Designing a nanobody against an Acidobacteriota copper-binding protein

Tryptophan, the largest amino acid, appears twice on the strands that form this site, among glutamates, methionines and flanking loops. The target is a copper-binding protein from an Acidobacteriota bacterium, possibly a single domain of it, and the binder is a 126-residue nanobody. All the structures and binding effects described here are computed predictions, with no laboratory measurement behind them.

Target sequence: MGPPGYPPPVMNQPYPATGIVVLINRQEGWIEINHDEIKGLMPAMQMEFWVKDKALLDNAKAGDRVDFTIIETPKGEYLTELRRATSNSPSP

Starting nanobody: QVQLVESGGGLVQPGGSLRLSCAASGSISSLRTNGWYRQAPGKQRELVAHINSRGKTYYADSVKGRFTISRDNAKNTVYLQMNSLKPEDTAVYYCNERQIGGYGSSYYGEDGETSWGQGTQVTVSS

A model of the two together, with the target as the first chain:
């Protein structure tokens, strides 16, 4: 079931997202992001995401604005792409 | 596995208060997130409040300022304090818990399992 005001998420589909990194735990393989609304998935909030590949966490640090990708599964949301935002322009 | 049991629902007049509890037992991780959801007849289940593993909270606009989520890690219990209740708050309330993958428990190791409670009815009617 999806968050309020959103249709049910499409499983195993990528969702583009943006936000500000709050904390990175490379050893355990997760990242906490104060993210903007993820259209079709969830409102703006602060959440932790697992990564499929821990090496992705080397692409950012706390305080960075990032572009990233979430895949929704029955077990939760996984982050599969992560990069620092170019030009420092905020995403919508 | 984690088992969740909600309690504290009931019938209350508009303007009243209730406190819901969600007690967890079983294989409990310190790295977990918790949410309260509600579902009224004929409607989709909606997220009401969420608390992440570090204690950061989120509230749906319809409940901001009236509801408070909290977690007592010593008791493995999550609460929803509901004040200034309205007939529109009438629903079955469900808690969930998603355990964030621990050390060595990545996507490849079945991390992020979500457990749901059975639900507790809240009815706000004069």
């Amino acid at each position: 079931m999806g968050p309020p005001g959103y249709p049910p998420p499409v499983m195993n589909q990528p969702y583009p997202a943006t936000g500000i990194v709050v904390l990175i735990n490379r050893q355990e393989g997760w990242i906490e992001i104060n993210h903007d609304e993820i259209k079709g998935l969830m409102p703006a909030m602060q959440m932790e995401f697992w990564v499929k590949d821990k090496a992705l966490l080397d692409n950012a640090k706390a305080g960075d604005r990032v572009d990233f990708t979430i895949i929704e599964t029955p077990k939760g949301e996984y982050l599969t792409e992560l990069r620092r935002a170019t030009s420092n322009s905020p995403s919508p | 596995q984690v088992q969740l049991v909600e309690s504290g629902g009931g019938l209350v007049q508009p303007g009243g208060s209730l406190r819901l509890s969600c007690a967890a037992s079983g294989s409990i991780s310190s790295l977990r997130t918790n949410g309260w959801y509600r579902q009224a007849p004929g409607k989709q289940r909606e997220l009401v409040a969420h608390i992440n593993s570090r204690g950061k909270t989120y509230y749906a606009d319809s409940v901001k300022g009236r509801f408070t989520i909290s977690r007592d890690n010593a008791k493995n219990t999550v609460y929803l304090q509901m004040n200034s209740l309205k007939p529109e708050d009438t629903a079955v309330y469900y808690c969930n818990e998603r355990q964030i993958g621990g050390y060595g428990s990545s996507y490849y190791g079945e991390d992020g399992e979500t457990s749901w409670g059975q639900g507790t009815q809240v009815t706000v009617s004069s």

Residues are numbered sequentially along each chain, not by an antibody scheme. Every mutation is in the binder, and each design is built on and compared with the incumbent, the best design so far.

Design 1. What does Gly102 to Asp do in CDR3? The glycine only grazes target Glu28. Result: the prediction is essentially unchanged, and the incumbent stays. The pose shifts, but the aspartate merely brushes target Trp50, apparently finding no useful partner for its charge.

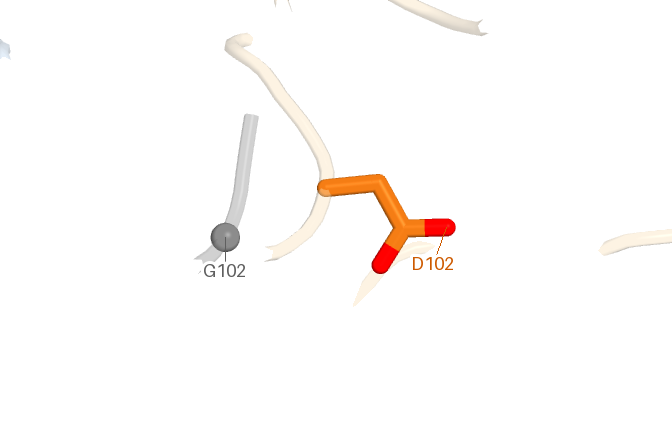
Gly102 to Asp, with no target residue near enough to draw; close-ups show the old side chain in gray, the new in orange and target residues in blue. The close-ups each come from a single predicted structure, whose polar contacts are dashed; the text follows the consensus of the predictions, so the two can differ.

Design 2. How does Tyr108 to Lys fare? This CDR3 tyrosine has no consistent contact with the target. Result: the design comes out about level in the prediction and is not kept. The lysine has no consistent contact either, which probably explains why the swap matters so little.

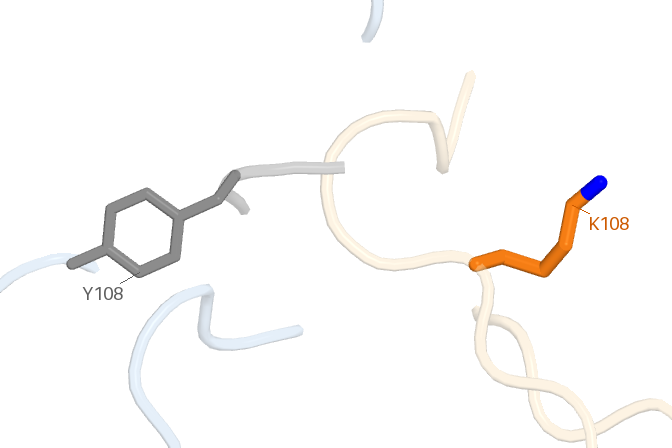
Tyr108 to Lys, with the old binder laid onto the new pose and no target residue near enough to draw.

Design 3. What follows from Arg54 to Ile in CDR2? The arginine rests against target Leu23 and forms a salt bridge with target Glu32. Result: a large predicted loss, with no reliable placement of the binder. Isoleucine is hydrophobic but short and uncharged, so losing the salt bridge is a likely cause.

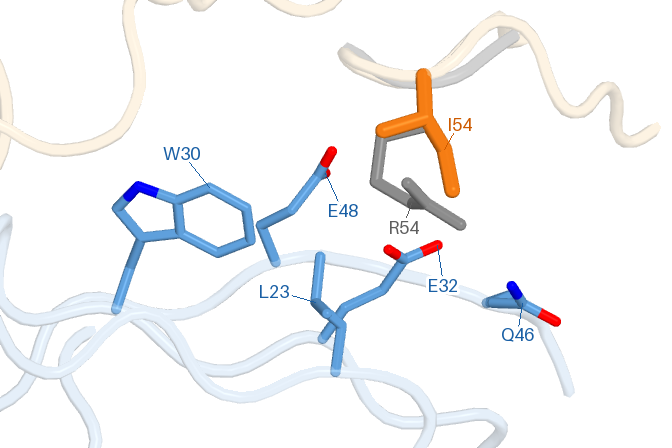
Arg54 to Ile, laid onto the earlier pose, with target Leu23, Trp30, Glu32, Gln46 and Glu48.

Design 4. What happens with Asn52 to Gln, Arg54 to Lys, Lys56 to Leu and Tyr103 to Arg together? In CDR2, Asn52 hydrogen-bonds to target Glu32 and the Gln46 backbone and lies against Glu48. Arg54 pairs with target Glu32, and Lys56 touches target Gln46. Tyr103, in CDR3, has no regular partner. Result: the design is predicted to bind far worse, and its pose is uncertain. Even conservative swaps may upset the geometry around target Glu32, though no single mutation can be blamed.

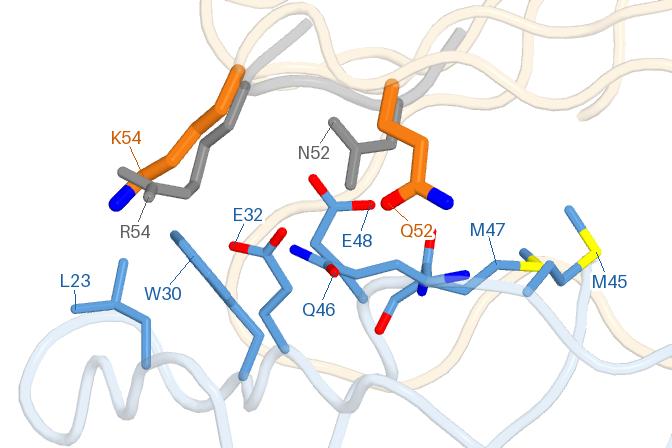
Arg54 to Lys and Asn52 to Gln, laid onto the earlier pose, with target Leu23, Trp30, Glu32 and Met45 through Glu48.

Design 5. What is the effect of Arg54 to Pro with Gly112 to Pro? Arg54 contacts target Leu23 and Glu32, while Gly112 in CDR3 skims target Trp50, Lys75 and Gly76. Result: the predicted effect is strongly negative, and no dependable pose emerges. The salt bridge is removed again, and either proline could also distort its loop.

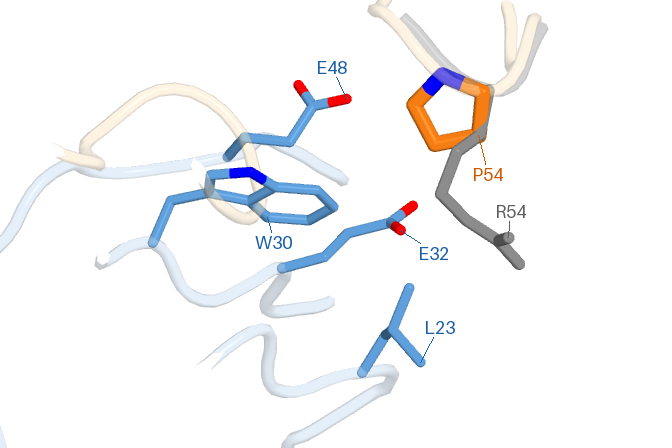
Arg54 to Pro, laid onto the earlier pose, with target Leu23, Trp30, Glu32 and Glu48.

Design 6. What does Asn52 to His do alone? The asparagine bonds to target Glu32 and the Gln46 backbone, beside Glu48. Result: the design comes out far behind in the prediction, without a trustworthy pose. Histidine can hydrogen-bond too, but its ring probably cannot fit where the compact amide does.

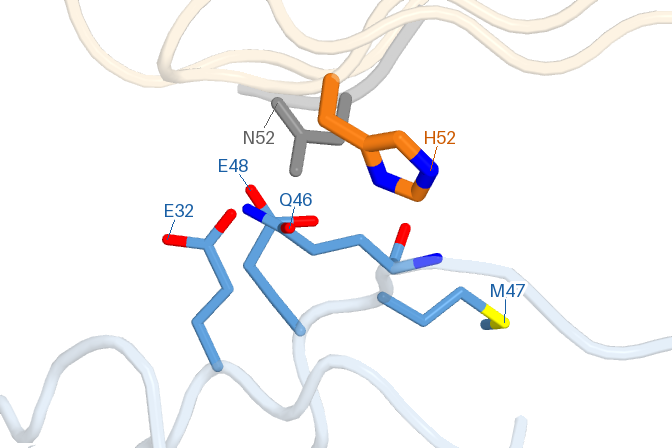
Asn52 to His, with target Glu32, Gln46, Met47 and Glu48.

Design 7. How does Thr33 to Tyr fare in CDR1? The threonine makes only glancing contact with target Glu48. Result: a predicted loss. The tyrosine lies against target Met47 and Glu48 and hydrogen-bonds to the Glu48 side chain and backbone. However, the pose shifts and binder Arg98 loses its own bond to that backbone. The contacts, richer on the whole, do not clearly explain the loss.

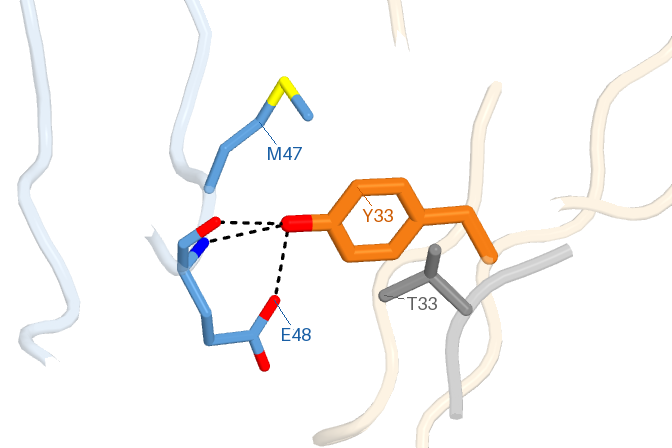
Thr33 to Tyr, with target Met47 and Glu48.

Design 8. What follows from Gly102 to Pro? The CDR3 glycine, as before, only grazes target Glu28. Result: a predicted gain, making this the new incumbent. The proline sits against target Trp50, and in the shifted pose binder Leu31 and Ile100 do too, while binder His50 reaches target Met47. Ile100 leaves target Trp30. Proline probably offers the indole ring a nonpolar surface that glycine and aspartate lack, and it may also stiffen the loop.

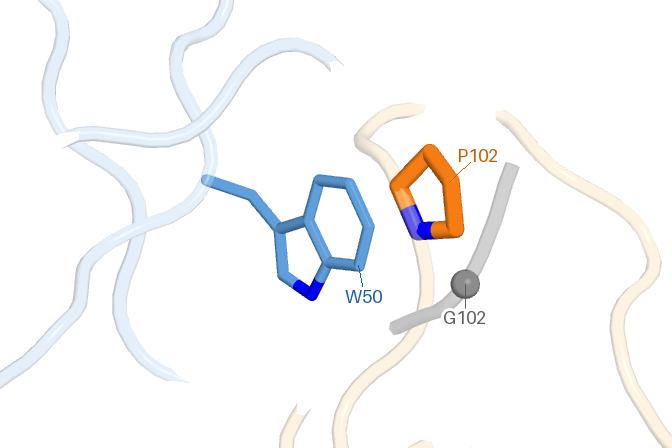
Gly102 to Pro, with the old binder laid onto the new pose, beside target Trp50.

Design 9. What happens with Ser30 to Ile and Ile100 to Thr? Ser30 in CDR1 brushes target Glu28 and Trp50. Ile100 in CDR3 leans on target Trp50 and Tyr78, and its backbone hydrogen-bonds to Trp50. Result: the design comes out ahead in the prediction and becomes the incumbent. Ile30 now lies against target Trp50, while Thr100 keeps the backbone bond and adds a side-chain hydrogen bond to it. Binder Gly112 also gains a backbone bond with target Pro74. Either mutation could contribute, since tryptophan accepts both nonpolar and polar partners.

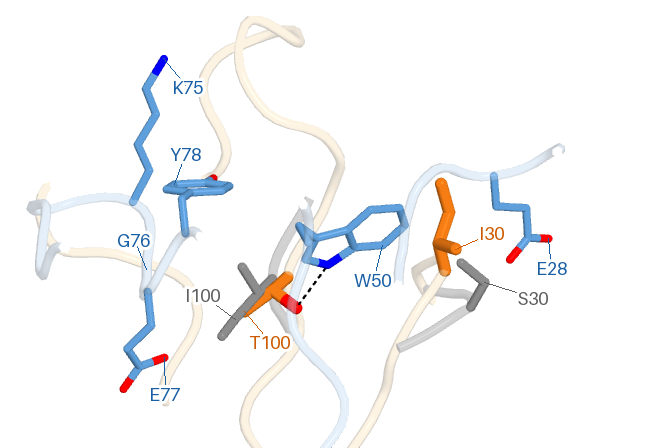
Ile100 to Thr and Ser30 to Ile, with target Glu28, Trp50 and Lys75 through Tyr78.

Design 10. What is the effect of Ser53 to Gln, Tyr58 to Phe, Ser106 to Lys and Asp111 to Glu? In CDR2, Ser53 bonds to target Glu48 through both backbone and side chain, and Tyr58 covers target Pro43 and Met45. In CDR3, Ser106 skims target Lys75 and Asp111 skims target Pro74. Result: the design falls far behind in the prediction, with no convincing pose. The CDR2 mutations are plausible suspects because they alter established contacts, but the cause cannot be isolated.

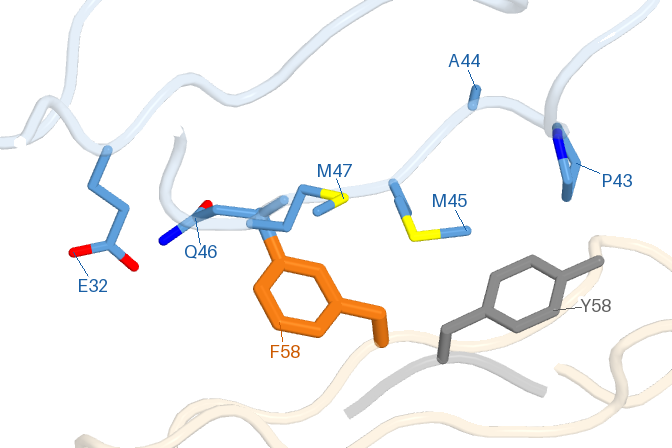
Tyr58 to Phe, with target Glu32 and Pro43 through Met47.

Design 11. What does Ser53 to Pro do? The serine's backbone and hydroxyl both hydrogen-bond to target Glu48. Result: the predicted loss is large, and the binder cannot be placed with confidence. Proline has no backbone NH to donate and restricts the loop's shape, so it probably breaks the backbone link to Glu48.

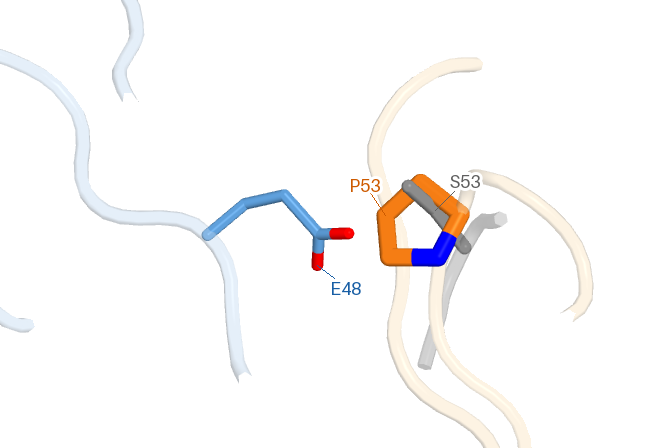
Ser53 to Pro, with target Glu48.

Design 12. How do Tyr103 to His and Ser105 to Thr fare in CDR3? Tyr103 now rests on target Lys52 and Tyr78, while Ser105 grazes target Lys75. Result: the predicted effect is negative. His103 only brushes target Tyr78, Thr105 remains marginal, and binder Gly112 loses its bond with target Pro74. The smaller ring probably covers this patch less well.

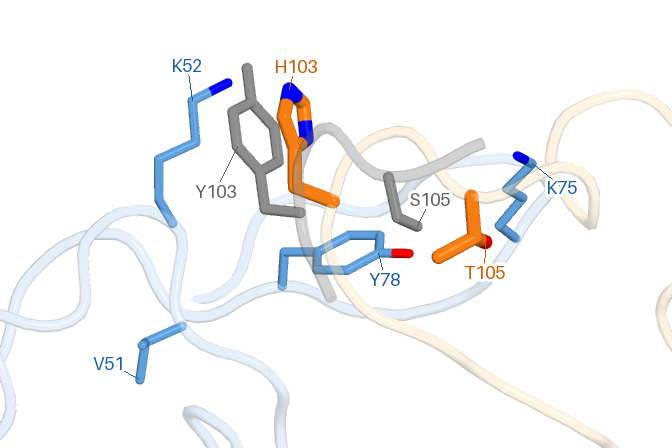
Tyr103 to His and Ser105 to Thr, with target Val51, Lys52, Lys75 and Tyr78.

Design 13. What follows from Thr100 to Leu with Tyr103 to Gln? Thr100 hydrogen-bonds to target Trp50, and Tyr103 lies against target Lys52 and Tyr78. Result: the design is predicted to bind worse. The pose shifts, Leu100 settles against target Glu48, and Gln103 has no lasting contact. Binder Ile30 and Leu31 also leave target Trp50, suggesting that the two mutations together loosen the cluster around that ring.

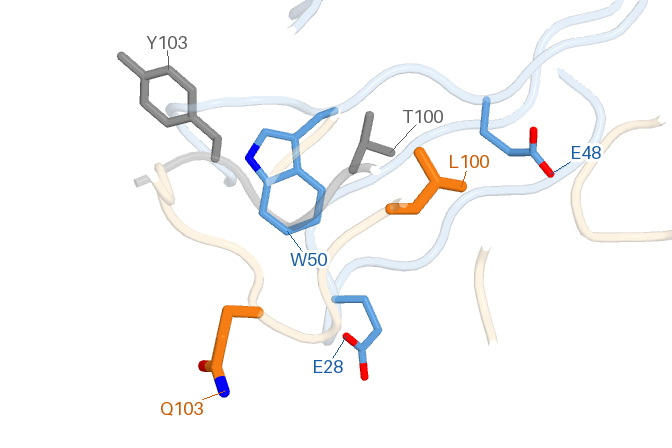
Tyr103 to Gln and Thr100 to Leu, with the old binder laid onto the new pose, beside target Glu28, Glu48 and Trp50.

Design 14. What happens with Leu31 to Trp in CDR1? The leucine nestles against target Trp30, Glu48 and Trp50. Result: a large predicted loss. The new ring still touches both target tryptophans but gives up Glu48, and binder Ile30 loses target Trp50. Excess bulk is a plausible cause, though these modest contact changes hardly account for the size of the drop.

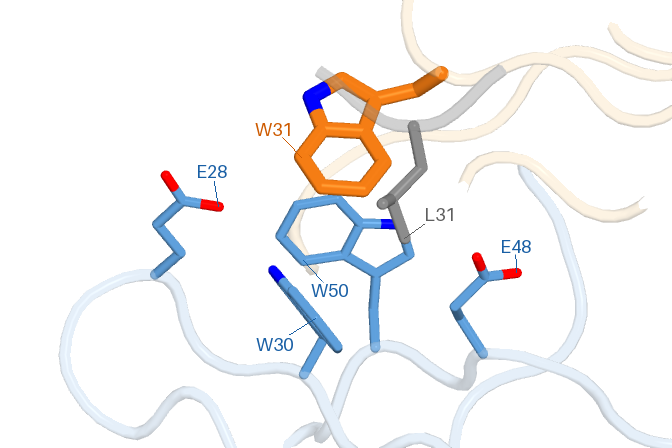
Leu31 to Trp, with target Glu28, Trp30, Glu48 and Trp50.

Design 15. What is the effect of Thr100 to Val? The threonine bonds to target Trp50 through both backbone and side chain. Result: the design comes out behind in the prediction. Valine keeps the backbone bond and touches target Trp50, Gly76 and Tyr78, and binder Gly101 gains a bond to Trp50. Since valine has nearly threonine's shape, the missing hydroxyl probably matters more than the added packing.

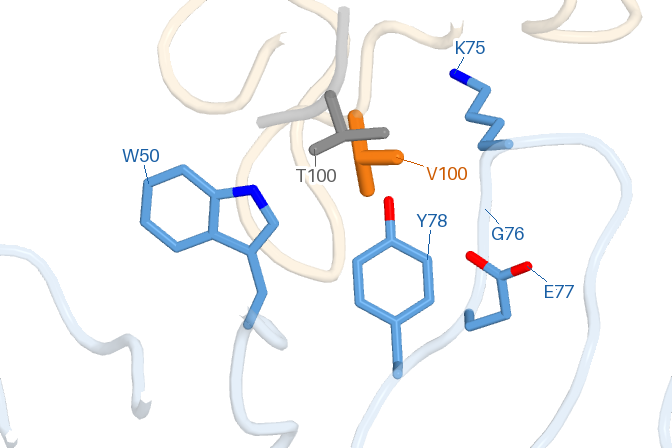
Thr100 to Val, with target Trp50 and Lys75 through Tyr78.

Design 16. What do Ser53 to Phe, Lys56 to Ser, Gly109 to Ser and Glu113 to Tyr do together? In CDR2, Ser53 bonds to target Glu48 and Lys56 touches target Gln46. Neither CDR3 residue has a consistent contact. Result: the design is predicted to bind better and becomes the incumbent. Phe53 keeps the backbone bond to target Glu48 and lies against Trp30, Glu48 and Trp50. Ser56 hydrogen-bonds to target Glu32, while Ser109 has no regular partner. Tyr113 bonds to the backbone of target Thr73 and Gly76 and rests on Gly76 and Glu77. The pose shifts, and binder Ile30 and Leu31 lose target Trp50 and Trp30, respectively. The new aromatic contacts may outweigh those losses, but the credit belongs to the set.

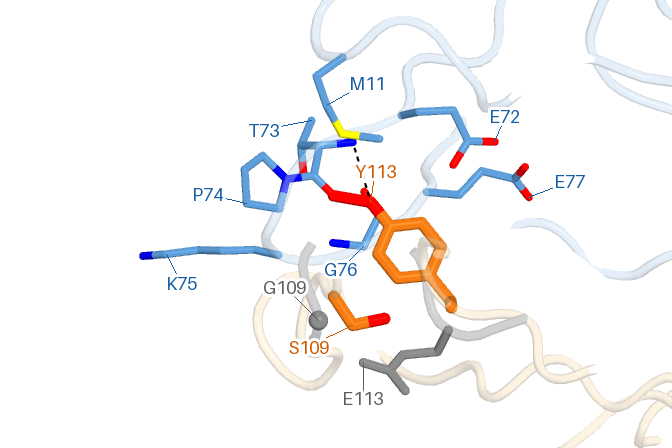
Glu113 to Tyr and Gly109 to Ser, with the old binder laid onto the new pose, beside target Met11 and Glu72 through Glu77.

Design 16 is the best overall, carrying the mutations of designs 8, 9 and 16. It is predicted to bind far better than the start, with a confidently modelled interface.

Final nanobody: QVQLVESGGGLVQPGGSLRLSCAASGSISILRTNGWYRQAPGKQRELVAHINFRGSTYYADSVKGRFTISRDNAKNTVYLQMNSLKPEDTAVYYCNERQTGPYGSSYYSEDGYTSWGQGTQVTVSS

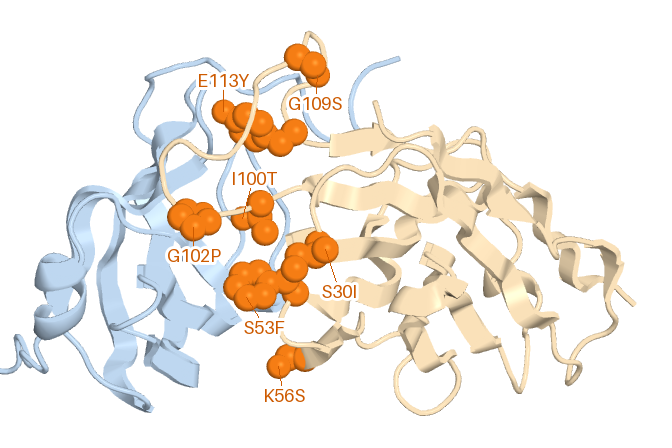
The final complex, with the target pale blue, the binder pale orange and side chains that differ from the start as orange spheres.

What does this target want from a binder? The predictions favor a precise polar fit between CDR2 and target Glu32 and Glu48: a compact amide at binder position 52, arginine at 54, and a backbone at 53 that can hydrogen-bond. Around target Trp50 they favor nonpolar surfaces from binder Leu31 and Pro102, plus the hydroxyl of Thr100. Binder Tyr103 appears to suit target Lys52 and Tyr78. Binder Phe53, Ser56 and Tyr113 make useful-looking contacts, but are supported only as a group.

The predictions argue against replacing binder Asn52 or Arg54, putting proline at 53, placing large aromatics at 31 or 33, and using a purely hydrophobic side chain at 100. Extra contacts alone do not ensure a predicted gain.